Client: The target is late endosomal/lysosomal adaptor and MAPK and MTOR activator 5, from aphids (Aphidomorpha).

Target sequence: MEQSVLDEVSQLQSEHNVVGVLVSDNRGLCIFSSGGVKSDVSGHITFIANHISKLDTNEPYPTIVLKSDNKSCLIKGCENSCVSVLYENKQ

Starting antibody, heavy and light variable chains, each numbered straight along its own chain: VH: EVQLVESGGGLVQPDGSLRLSCAVSGYSSSSLFEINWIRQTPGKGLEWVASVANIGLKLYNPSVKGRITISRDGSKNTFYLQMNSLRAEDTAVYYCAKTDGTSDKTLMDVWGQGTLVTVSS VL: DIQLTQSPSSLSASVGDRVTITCRASKSVSDNGDNYLNWYQQKPGRAPKLLIYAASNLQSGVPSRFSGSGSGTDFTLTISSLQPEDFATYYCQQTYSWPLTFGQGTKVEIK

In silico complex, binder last:
Amino acid sequence: MEQSVLDEVSQLQSEHNVVGVLVSDNRGLCIFSSGGVKSDVSGHITFIANHISKLDTNEPYPTIVLKSDNKSCLIKGCENSCVSVLYENKQ
Amino acid sequence: EVQLVESGGGLVQPDGSLRLSCAVSGYSSSSLFEINWIRQTPGKGLEWVASVANIGLKLYNPSVKGRITISRDGSKNTFYLQMNSLRAEDTAVYYCAKTDGTSDKTLMDVWGQGTLVTVSS
Amino acid sequence: DIQLTQSPSSLSASVGDRVTITCRASKSVSDNGDNYLNWYQQKPGRAPKLLIYAASNLQSGVPSRFSGSGSGTDFTLTISSLQPEDFATYYCQQTYSWPLTFGQGTKVEIK
């Protein structure tokens, strides 16, 4: 796991209430989870990241943000893993 | 039979620095976990200070950000809490506690014995 | 930050009594049927000890007289028949979001 991606999670915490952090491998298996997230979603997250990476071959690891009214999920892939952060939106 | 042992506490002057250590034993090198630093004062009770996962993820309580850094010795199962610019309100017993990072359970099932930090005025 | 408020702050009870401690969160610590709330016991001079995790699950080695219930913002720790060794302070903790937070504690004294 690249430290630069983990540093982005730490930065996100300074701006938002982080609810959960989840790390999955390239097969979709959860290798780390903490907080208010369930590990069984790791396959879905990896599927989303893999498909979005195909949209632009010049940007193979885009930052993906899924937004809802109250929460957002940031997804960032690396070659062998995917980091996901669930956080509360600012009001 | 995971065990955690804190060390490095003591008396320190205001604006001083101190490094606490949490030595972890009895844990498989292939297992993922988090080490949490929790401090306790007579008036404020238990306060989460910072966490570091052995994958490198670090999280901090906003109340200590900028003054406290958590880290890991990559060649040993020792985790550090570096505290700078210490103030009287940092006087506390500091515990380290383990969370199992391979399950959906975020719980602190193993705690050390605590180490006292006193910041004298 | 999610604040946890315990009630009462202290209580005195006799051996054999049923003791109930509540923990109220400033916002929900539950999601999709999962409750991100733990209970700890702490005796003087010692580190906290995990009793209950995920609101209602008894940690291994903890006597069955301890139980937990609740969801959302309201949680309860119950000791069905208080024993002399249960003299301690009890804390709830939420693990739903960072910063992780603890209740202020409930001191249980044996009459």

The structures and the shifts in binding discussed here are alike computed, read from how a structure prediction model scores each variant's interface, and none is measured.

The first design is heavy p.Ile55Leu + heavy p.Leu57Gln. In the starting antibody, heavy Ile55 rests on the target's Phe32, and heavy Leu57 sits against its Val9 and Val21. Is binding to the target diminished in this variant?

Consultant: Yes, and by a large margin, according to the prediction. The starting antibody remains the running best. The model finds no dependable placement for either new residue, so there are no new contacts to read. Polar Gln probably suits the nonpolar Val9 and Val21 poorly, but the two substitutions can't be separated here.

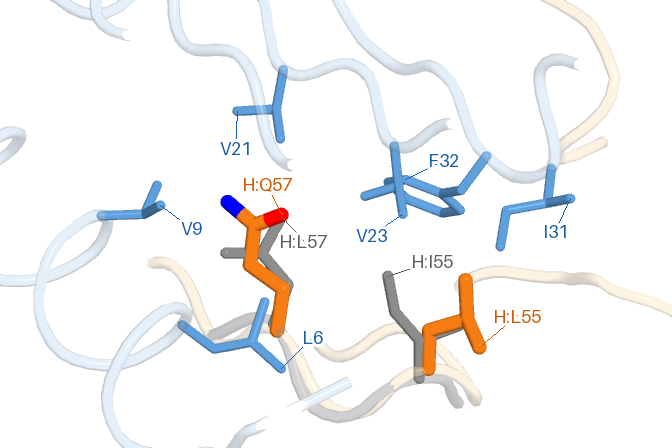
Heavy p.Ile55Leu + heavy p.Leu57Gln near the target's Leu6, Val9, Val21, Val23, Ile31 and Phe32, laid onto the earlier pose, with old side chains gray, new ones orange and target residues blue. Dashes in these pictures mark polar contacts in a single prediction; the text follows the consensus of the predictions, so the two can differ.

Client: Next is light p.Asn32Leu, in the first light-chain loop. Asn32 has only a loose contact with the target's Lys38. Would the substitution leave the binder binding the target any differently from the running best?

Consultant: Essentially no differently, by the prediction, so it isn't carried forward. Leu32 finds no lasting contact. Nearby, light Asp31 gains a salt bridge with the target's Lys71, while light Tyr96 loses its backbone-to-backbone hydrogen bond with Gly36. That gain and loss may roughly cancel.

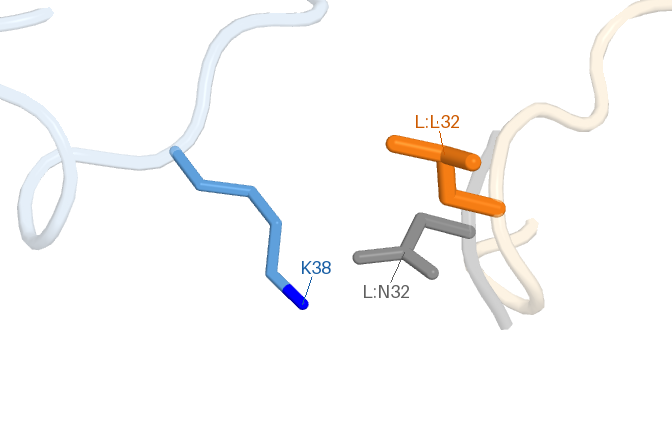
Light p.Asn32Leu beside the target's Lys38.

Client: Take heavy p.Gly56Asp, in the second heavy-chain loop. Gly56 only brushes the target's Leu6. Rate it: helps, hurts, or neutral?

Consultant: Neutral, as predicted, and the running best stays unchanged. Asp56 makes the same glancing contact with Leu6. The likely reason is that this position lies at the margin of the interface, where the new charge meets little.

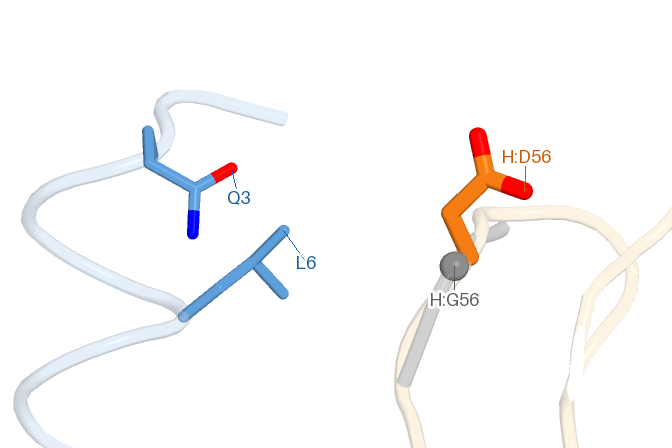
Heavy p.Gly56Asp near the target's Gln3 and Leu6.

Client: Now three together: heavy p.Glu34Lys + heavy p.Gly56Pro + light p.Asp34Pro. Heavy Glu34 lies against the target's Phe32 and hydrogen-bonds to Ser34. Heavy Gly56 grazes Leu6. Light Asp34 contacts Lys38 and forms a salt bridge with it. Is this variant a weaker or stronger partner for the target?

Consultant: Weaker, it's predicted, so none of the three is kept. Heavy Lys34 still covers Phe32 but loses the bond to Ser34. Pro56 does settle on Leu6. Light Pro34 has no lasting contact, and, being uncharged, it can't replace the salt bridge with Lys38. That loss may matter, though the trio doesn't show which substitution costs most. Heavy Thr106 also loses its hydrogen bond to the backbone of Gly35.

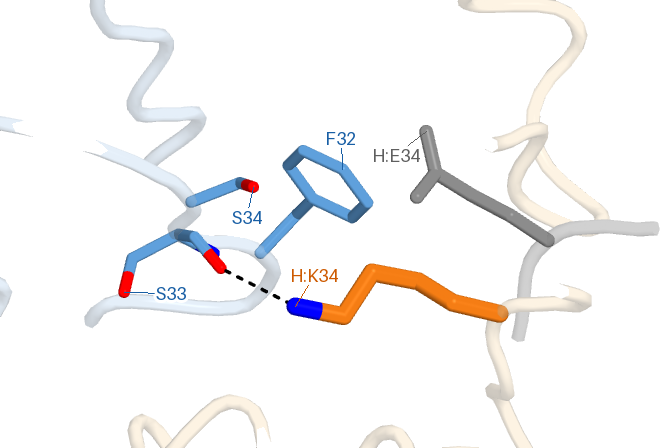
Heavy p.Glu34Lys near the target's Phe32, Ser33 and Ser34.

Client: Position 34 of the heavy chain comes up again in heavy p.Glu34Gln + light p.Ser97Leu. Glu34 has the Phe32 and Ser34 contacts already described, and light Ser97 touches the target's Val19. I was wondering whether you might tell me if this change makes the binder a weaker binder of the target.

Consultant: Not weaker; it's predicted to be stronger, and it becomes the running best. Heavy Gln34 keeps both of Glu34's contacts. Light Leu97 reaches Asn17, Val19 and Glu88, probably because its larger nonpolar side chain covers more surface than Ser. Light Asp31 also gains a salt bridge with Lys71, while light Trp98 gives up its contacts with Val19 and Gly20. The pair shares the credit.

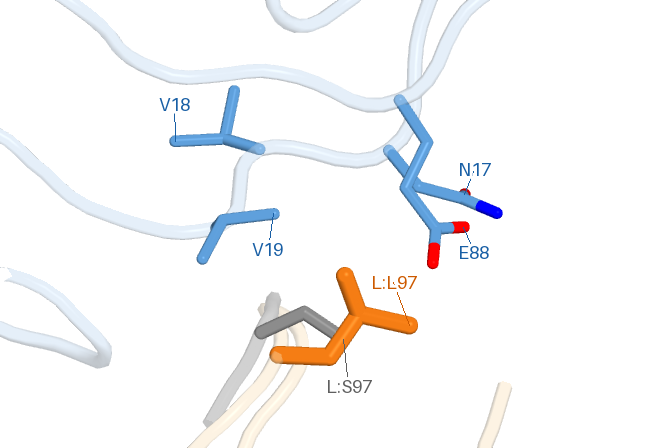
Light p.Ser97Leu near the target's Asn17, Val18, Val19 and Glu88.

Client: On that new background, consider heavy p.Ile55Asp + heavy p.Thr106Asp. Ile55 now rests on the target's Val23 and Phe32, and the Thr106 side chain hydrogen-bonds to the backbone of Gly35. Is binding diminished?

Consultant: Yes, diminished, in the model's estimate, and the running best holds. Asp106 keeps the bond to Gly35 and adds contact and a hydrogen bond with Ser34. Asp55, however, is left with loose contacts to Met1 and Val23. A charged side chain is a likely mismatch for that nonpolar patch, though the pair isn't separated.

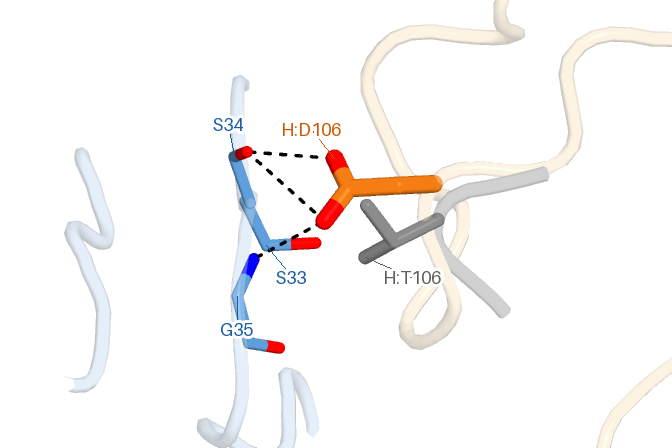
Heavy p.Thr106Asp near the target's Ser33, Ser34 and Gly35.

Client: Then heavy p.Leu59Tyr + heavy p.Asp104Gln + light p.Thr95Val. Heavy Leu59 covers the target's Gln13. Heavy Asp104 contacts Lys38 and Ser39, with hydrogen bonds to Ser39's side chain and backbone. Light Thr95 lies loosely by Gly35 and Gly36. Would this leave the binder binding any differently from the running best?

Consultant: Yes, more weakly, the prediction says, so nothing is carried forward. Tyr59 actually gains contacts, touching Gln13 and Val21 and hydrogen-bonding to Ser34. Val95 behaves much like Thr95. Gln104 keeps one bond to Ser39 but loses the backbone bond and the contact with Lys38. Losing Asp's negative charge near that Lys is a plausible cause, not an isolated one.

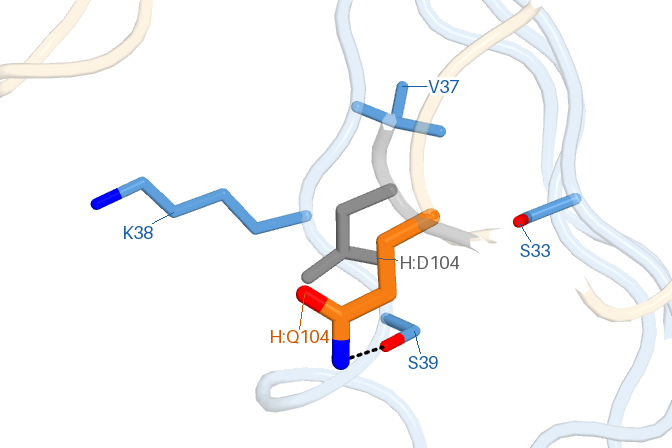
Heavy p.Asp104Gln near the target's Ser33, Val37, Lys38 and Ser39.

Client: Next, heavy p.Ile55Leu + heavy p.Thr106Arg + light p.Tyr96Phe. Ile55 still covers Val23 and Phe32, and Thr106 still bonds to the backbone of Gly35. Light Tyr96 touches Val19 and Gly36, shares a backbone-to-backbone bond with Gly36 and hydrogen-bonds to Lys71. Helps, hurts, or neutral?

Consultant: It hurts, with a large predicted loss, and the running best stands. The model gives no trustworthy placement for the new residues. Phe lacks the hydroxyl that lets Tyr hydrogen-bond through its side chain, which may contribute, but the three effects can't be told apart.

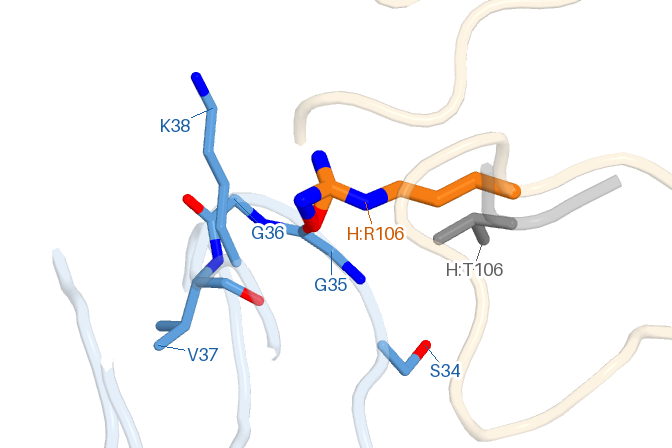
Heavy p.Thr106Arg near the target's Ser34, Gly35, Gly36, Val37 and Lys38.

Client: Here is heavy p.Ile55Gly alone, with Ile55 resting on the target's Val23 and Phe32 as before. Is the variant a weaker or stronger partner?

Consultant: Weaker, it's predicted, and the substitution is dropped. Gly55 only brushes Met1. Heavy Thr102 also loses contact with Ile31, and light Leu97 with Glu88. This one stands alone, so the loss traces to position 55, probably because Gly has no side chain to cover the nonpolar patch.

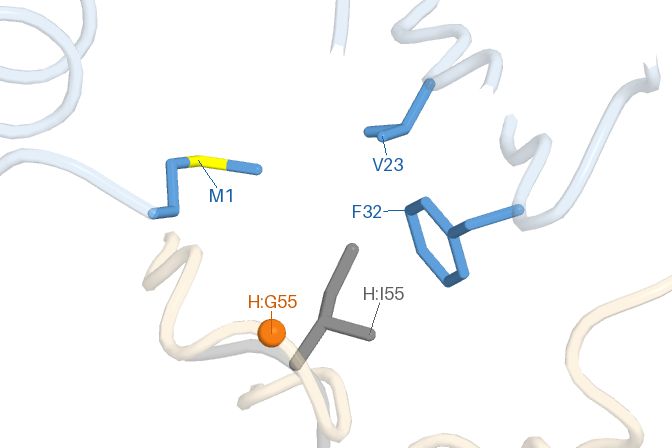
Heavy p.Ile55Gly near the target's Met1, Val23 and Phe32.

Client: Another trio: heavy p.Leu32Phe + heavy p.Ile55Ser + heavy p.Asp104Pro. Leu32 lies on the target's Ile31, Ile55 on Val23 and Phe32, and Asp104 holds Lys38 and Ser39 as described. I was wondering whether you might tell me if this makes a weaker binder.

Consultant: Yes, a weaker binder, by the prediction, and the running best is unchanged. Phe32 keeps the contact with Ile31. Ser55 only skirts Met1 and Val23, and Pro104 is loosely placed by Ser33 and Ser39. Pro has no side-chain group to hydrogen-bond with Ser39, a likely part of the loss. Heavy Gly101 also loses its backbone-to-backbone bond with Ser33, so blame can't be assigned to one residue.

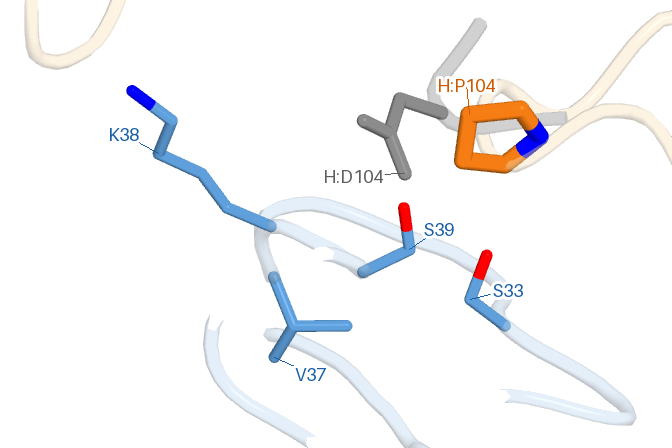
Heavy p.Asp104Pro near the target's Ser33, Val37, Lys38 and Ser39.

Client: Next door is heavy p.Lys105Tyr, in the third heavy-chain loop. Lys105 has no lasting contact with the target. Is binding diminished?

Consultant: No; it's predicted to be enhanced, and Tyr105 joins the running best. Tyr105 settles against the target's Lys38, and light Thr95 gains a backbone-to-backbone hydrogen bond with Gly36. The probable reason is that an aromatic ring offers a broad face to Lys38, where Lys105 brought a like charge.

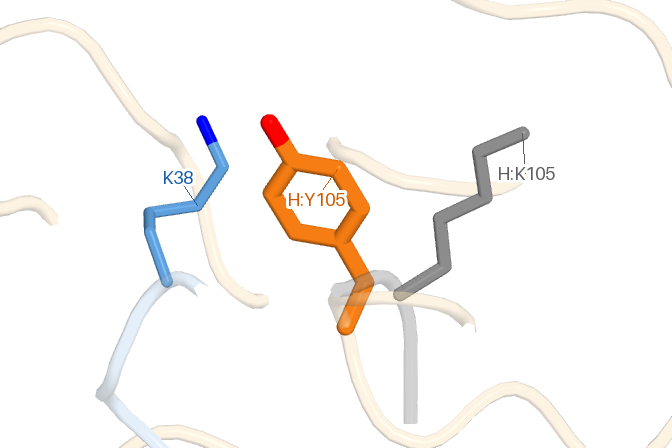
Heavy p.Lys105Tyr beside the target's Lys38.

Client: With Tyr105 in place, look at heavy p.Ile55Val + light p.Tyr96Asp + light p.Leu97Tyr. Ile55 covers Val23 and Phe32. Light Tyr96 has its contacts with Val19, Gly36 and Lys71, and light Leu97 has Asn17, Val19 and Glu88. Does it bind any differently from the running best?

Consultant: Yes, more weakly, as modelled, so the trio is set aside. Val55 only skims Met1, Leu6 and Ile31. Asp96 keeps the backbone bond to Gly36 and forms a salt bridge with Lys38, but loses Val19 and Lys71. Tyr97 is only loosely near Val19, Gly35 and Lys71. Light Lys27 also loses its salt bridge with Glu88. The new charge pair apparently doesn't make up for the lost contacts.

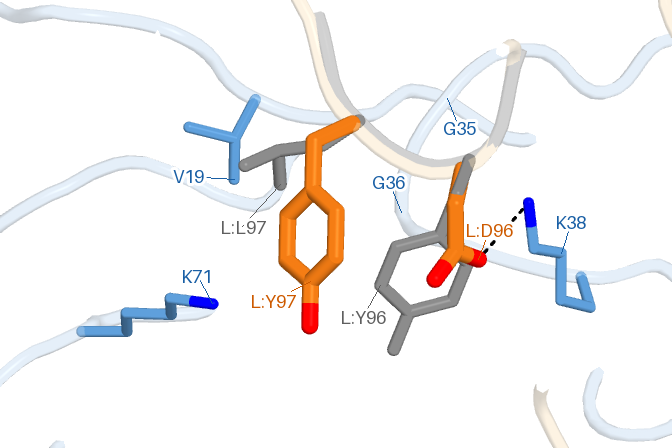
Light p.Tyr96Asp + light p.Leu97Tyr near the target's Val19, Gly35, Gly36, Lys38 and Lys71, with the old binder laid onto the new pose.

Client: Now heavy p.Asp104Tyr by itself. Asp104 touches the target's Lys38 and hydrogen-bonds to both the side chain and backbone of Ser39. Helps, hurts, or neutral?

Consultant: It hurts, and the predicted loss is large; Asp104 stays. Tyr104 still covers Lys38 and Ser39 and keeps one bond to Ser39. Missing are the bond to Ser39's backbone and the negative charge near Lys38, which probably count, though the contacts alone don't account for so big a drop.

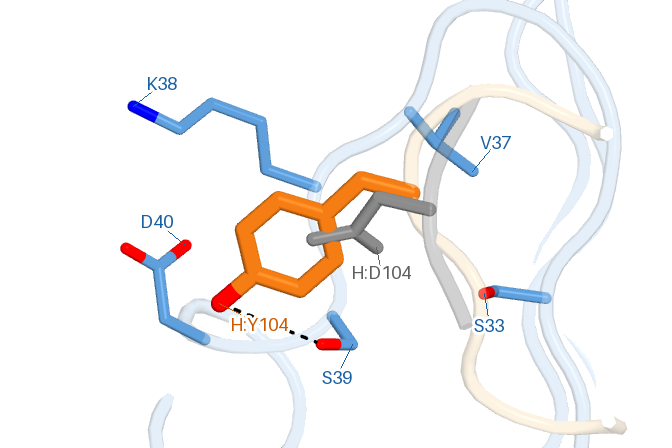
Heavy p.Asp104Tyr near the target's Ser33, Val37, Lys38, Ser39 and Asp40.

Client: Consider light p.Leu97Val, where Leu97 touches Asn17, Val19 and Glu88. Weaker or stronger partner?

Consultant: Apparently neither, by the prediction, and Leu97 stays in the running best. Val97 holds on to Asn17 and Val19 but not Glu88. It's a smaller side chain but still nonpolar, which probably suffices beside Val19.

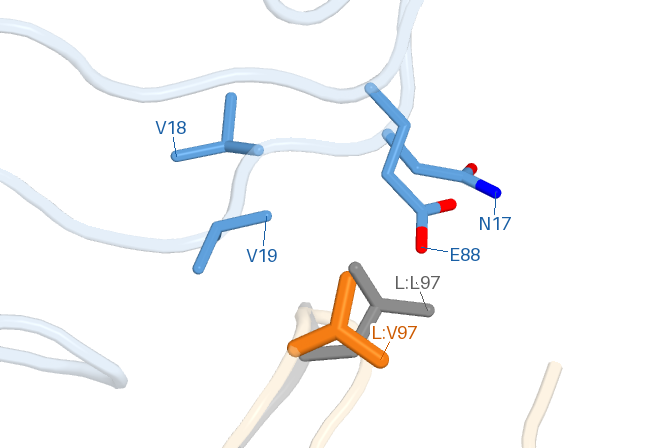
Light p.Leu97Val near the target's Asn17, Val18, Val19 and Glu88.

Client: One residue along is light p.Trp98Tyr. Trp98 shares a backbone-to-backbone hydrogen bond with the target's Val18 and lies against Val18, Ser34 and Gly35. I was wondering whether you might tell me if this makes a weaker binder.

Consultant: Not weaker; stronger, the model predicts, and Tyr98 enters the running best. The backbone bond and the contact with Val18 remain. The ring gives up its contacts with Ser34 and Gly35, but a hydrogen bond to Ser34 appears. Tyr's hydroxyl probably suits polar Ser34 while the ring still serves Val18.

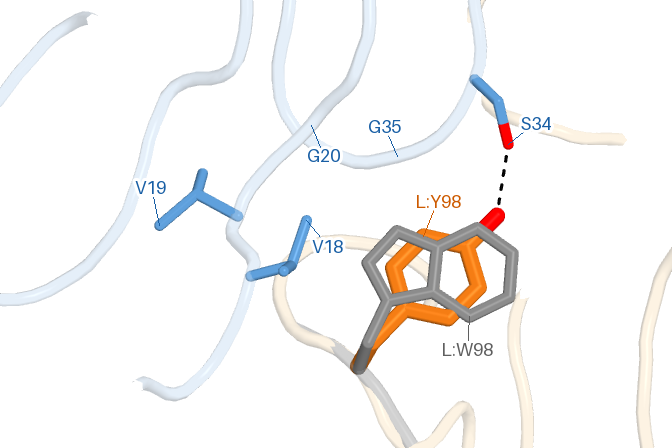
Light p.Trp98Tyr near the target's Val18, Val19, Gly20, Ser34 and Gly35.

Client: Then heavy p.Leu32Tyr + heavy p.Leu57Ile + heavy p.Leu59Ser. Leu32 rests on Ile31, Leu57 on Leu6, Val9 and Val21, and Leu59 on Gln13. Is binding diminished?

Consultant: No, it's enhanced, according to the prediction, and all three join the running best. Tyr32 keeps Ile31, and Ile57 keeps Leu6 and Val9 but not Val21. Ser59 hydrogen-bonds to Gln13, a polar match that may help. There are losses too: heavy Gln34's bond to Ser34 and heavy Tyr60's backbone bond to Gln13. The gain belongs to the trio, not to any one member.

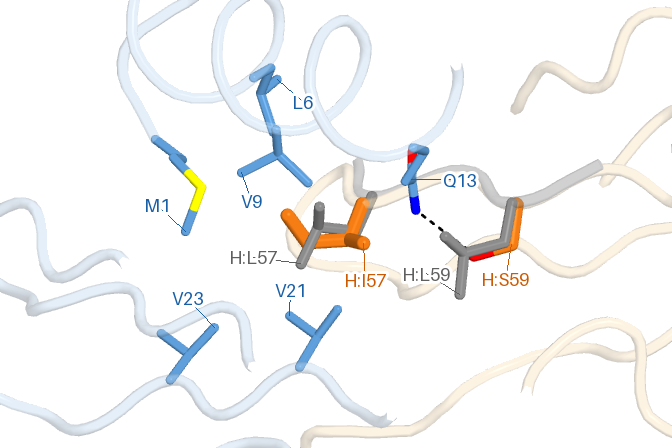
Heavy p.Leu57Ile + heavy p.Leu59Ser near the target's Met1, Leu6, Val9, Gln13, Val21 and Val23.

Client: Next, heavy p.Gly101Arg + heavy p.Ser103Gly + light p.Leu97Tyr. Gly101 shares a backbone-to-backbone bond with the target's Ser33, and Ser103 also bonds to Ser33 through its backbone. Light Leu97 touches Asn17, Val19 and Glu88. Does it bind any differently from the running best?

Consultant: Yes, more weakly, by the prediction, so the running best stays. Arg101 only grazes Ile31, and Gly103 sits loosely by Ser33. Tyr97 bonds to Glu88 but leaves Asn17 and Val19. Heavy Thr102 picks up a backbone bond to Ser33, yet heavy Ile55 loses Val23 and Phe32. Arg's bulk and charge in place of Gly may disturb the loop, but the trio leaves that open.

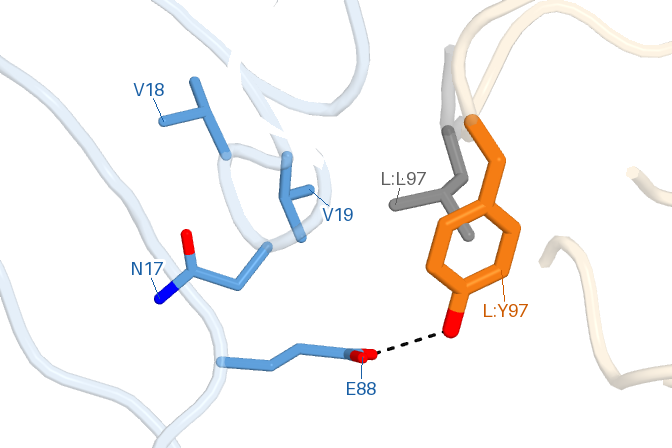
Light p.Leu97Tyr near the target's Asn17, Val18, Val19 and Glu88.

Client: Which design finishes as the overall best?

Consultant: The one carrying heavy p.Leu32Tyr + heavy p.Glu34Gln + heavy p.Leu57Ile + heavy p.Leu59Ser + heavy p.Lys105Tyr + light p.Ser97Leu + light p.Trp98Tyr. Its predicted gain over the starting antibody is large.

Final antibody, heavy and light variable chains: VH: EVQLVESGGGLVQPDGSLRLSCAVSGYSSSSYFQINWIRQTPGKGLEWVASVANIGIKSYNPSVKGRITISRDGSKNTFYLQMNSLRAEDTAVYYCAKTDGTSDYTLMDVWGQGTLVTVSS VL: DIQLTQSPSSLSASVGDRVTITCRASKSVSDNGDNYLNWYQQKPGRAPKLLIYAASNLQSGVPSRFSGSGSGTDFTLTISSLQPEDFATYYCQQTYLYPLTFGQGTKVEIK

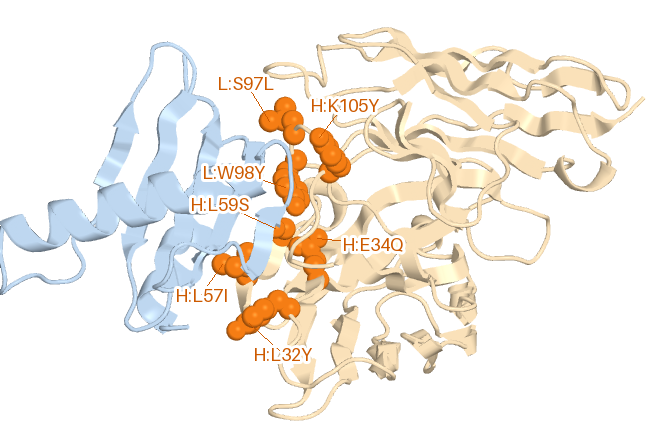
The whole final complex, target pale blue and binder pale orange, with the side chains that differ from the start as orange spheres.

Client: What, then, does this target want from a binder?

Consultant: The predictions favor a nonpolar side chain at heavy 55, over Val23 and Phe32. Ile is the best seen: Gly alone weakens predicted binding, and Leu, Val, Ser and Asp all appear only in weaker combinations. Heavy 57 also looks suited to a nonpolar residue, by Leu6 and Val9, and Ser at heavy 59 can bond to Gln13, though both rest on combined designs.

Keep Asp at heavy 104, by Lys38 and Ser39. Tyr alone there is predicted to cost a great deal, and Gln and Pro occur only in weaker trios. Beside it, Tyr at heavy 105 helps on its own by covering Lys38.

On the light chain, Tyr at 98 helps on its own, pairing contact with Val18 and a bond to Ser34. A nonpolar residue suits 97, where Leu and Val are predicted equivalent and Tyr appears only in weaker trios. Keeping Tyr96 and Asp34, which engage Lys71 and Lys38, is the cautious choice, since their replacements were tried only in company.

Avoid putting charge or polarity against the Val23 and Phe32 patch, giving up the negative charge near Lys38, or disturbing the heavy 101 to 103 backbone that pairs with Ser33. That last warning is the least certain, because it rests on combined substitutions.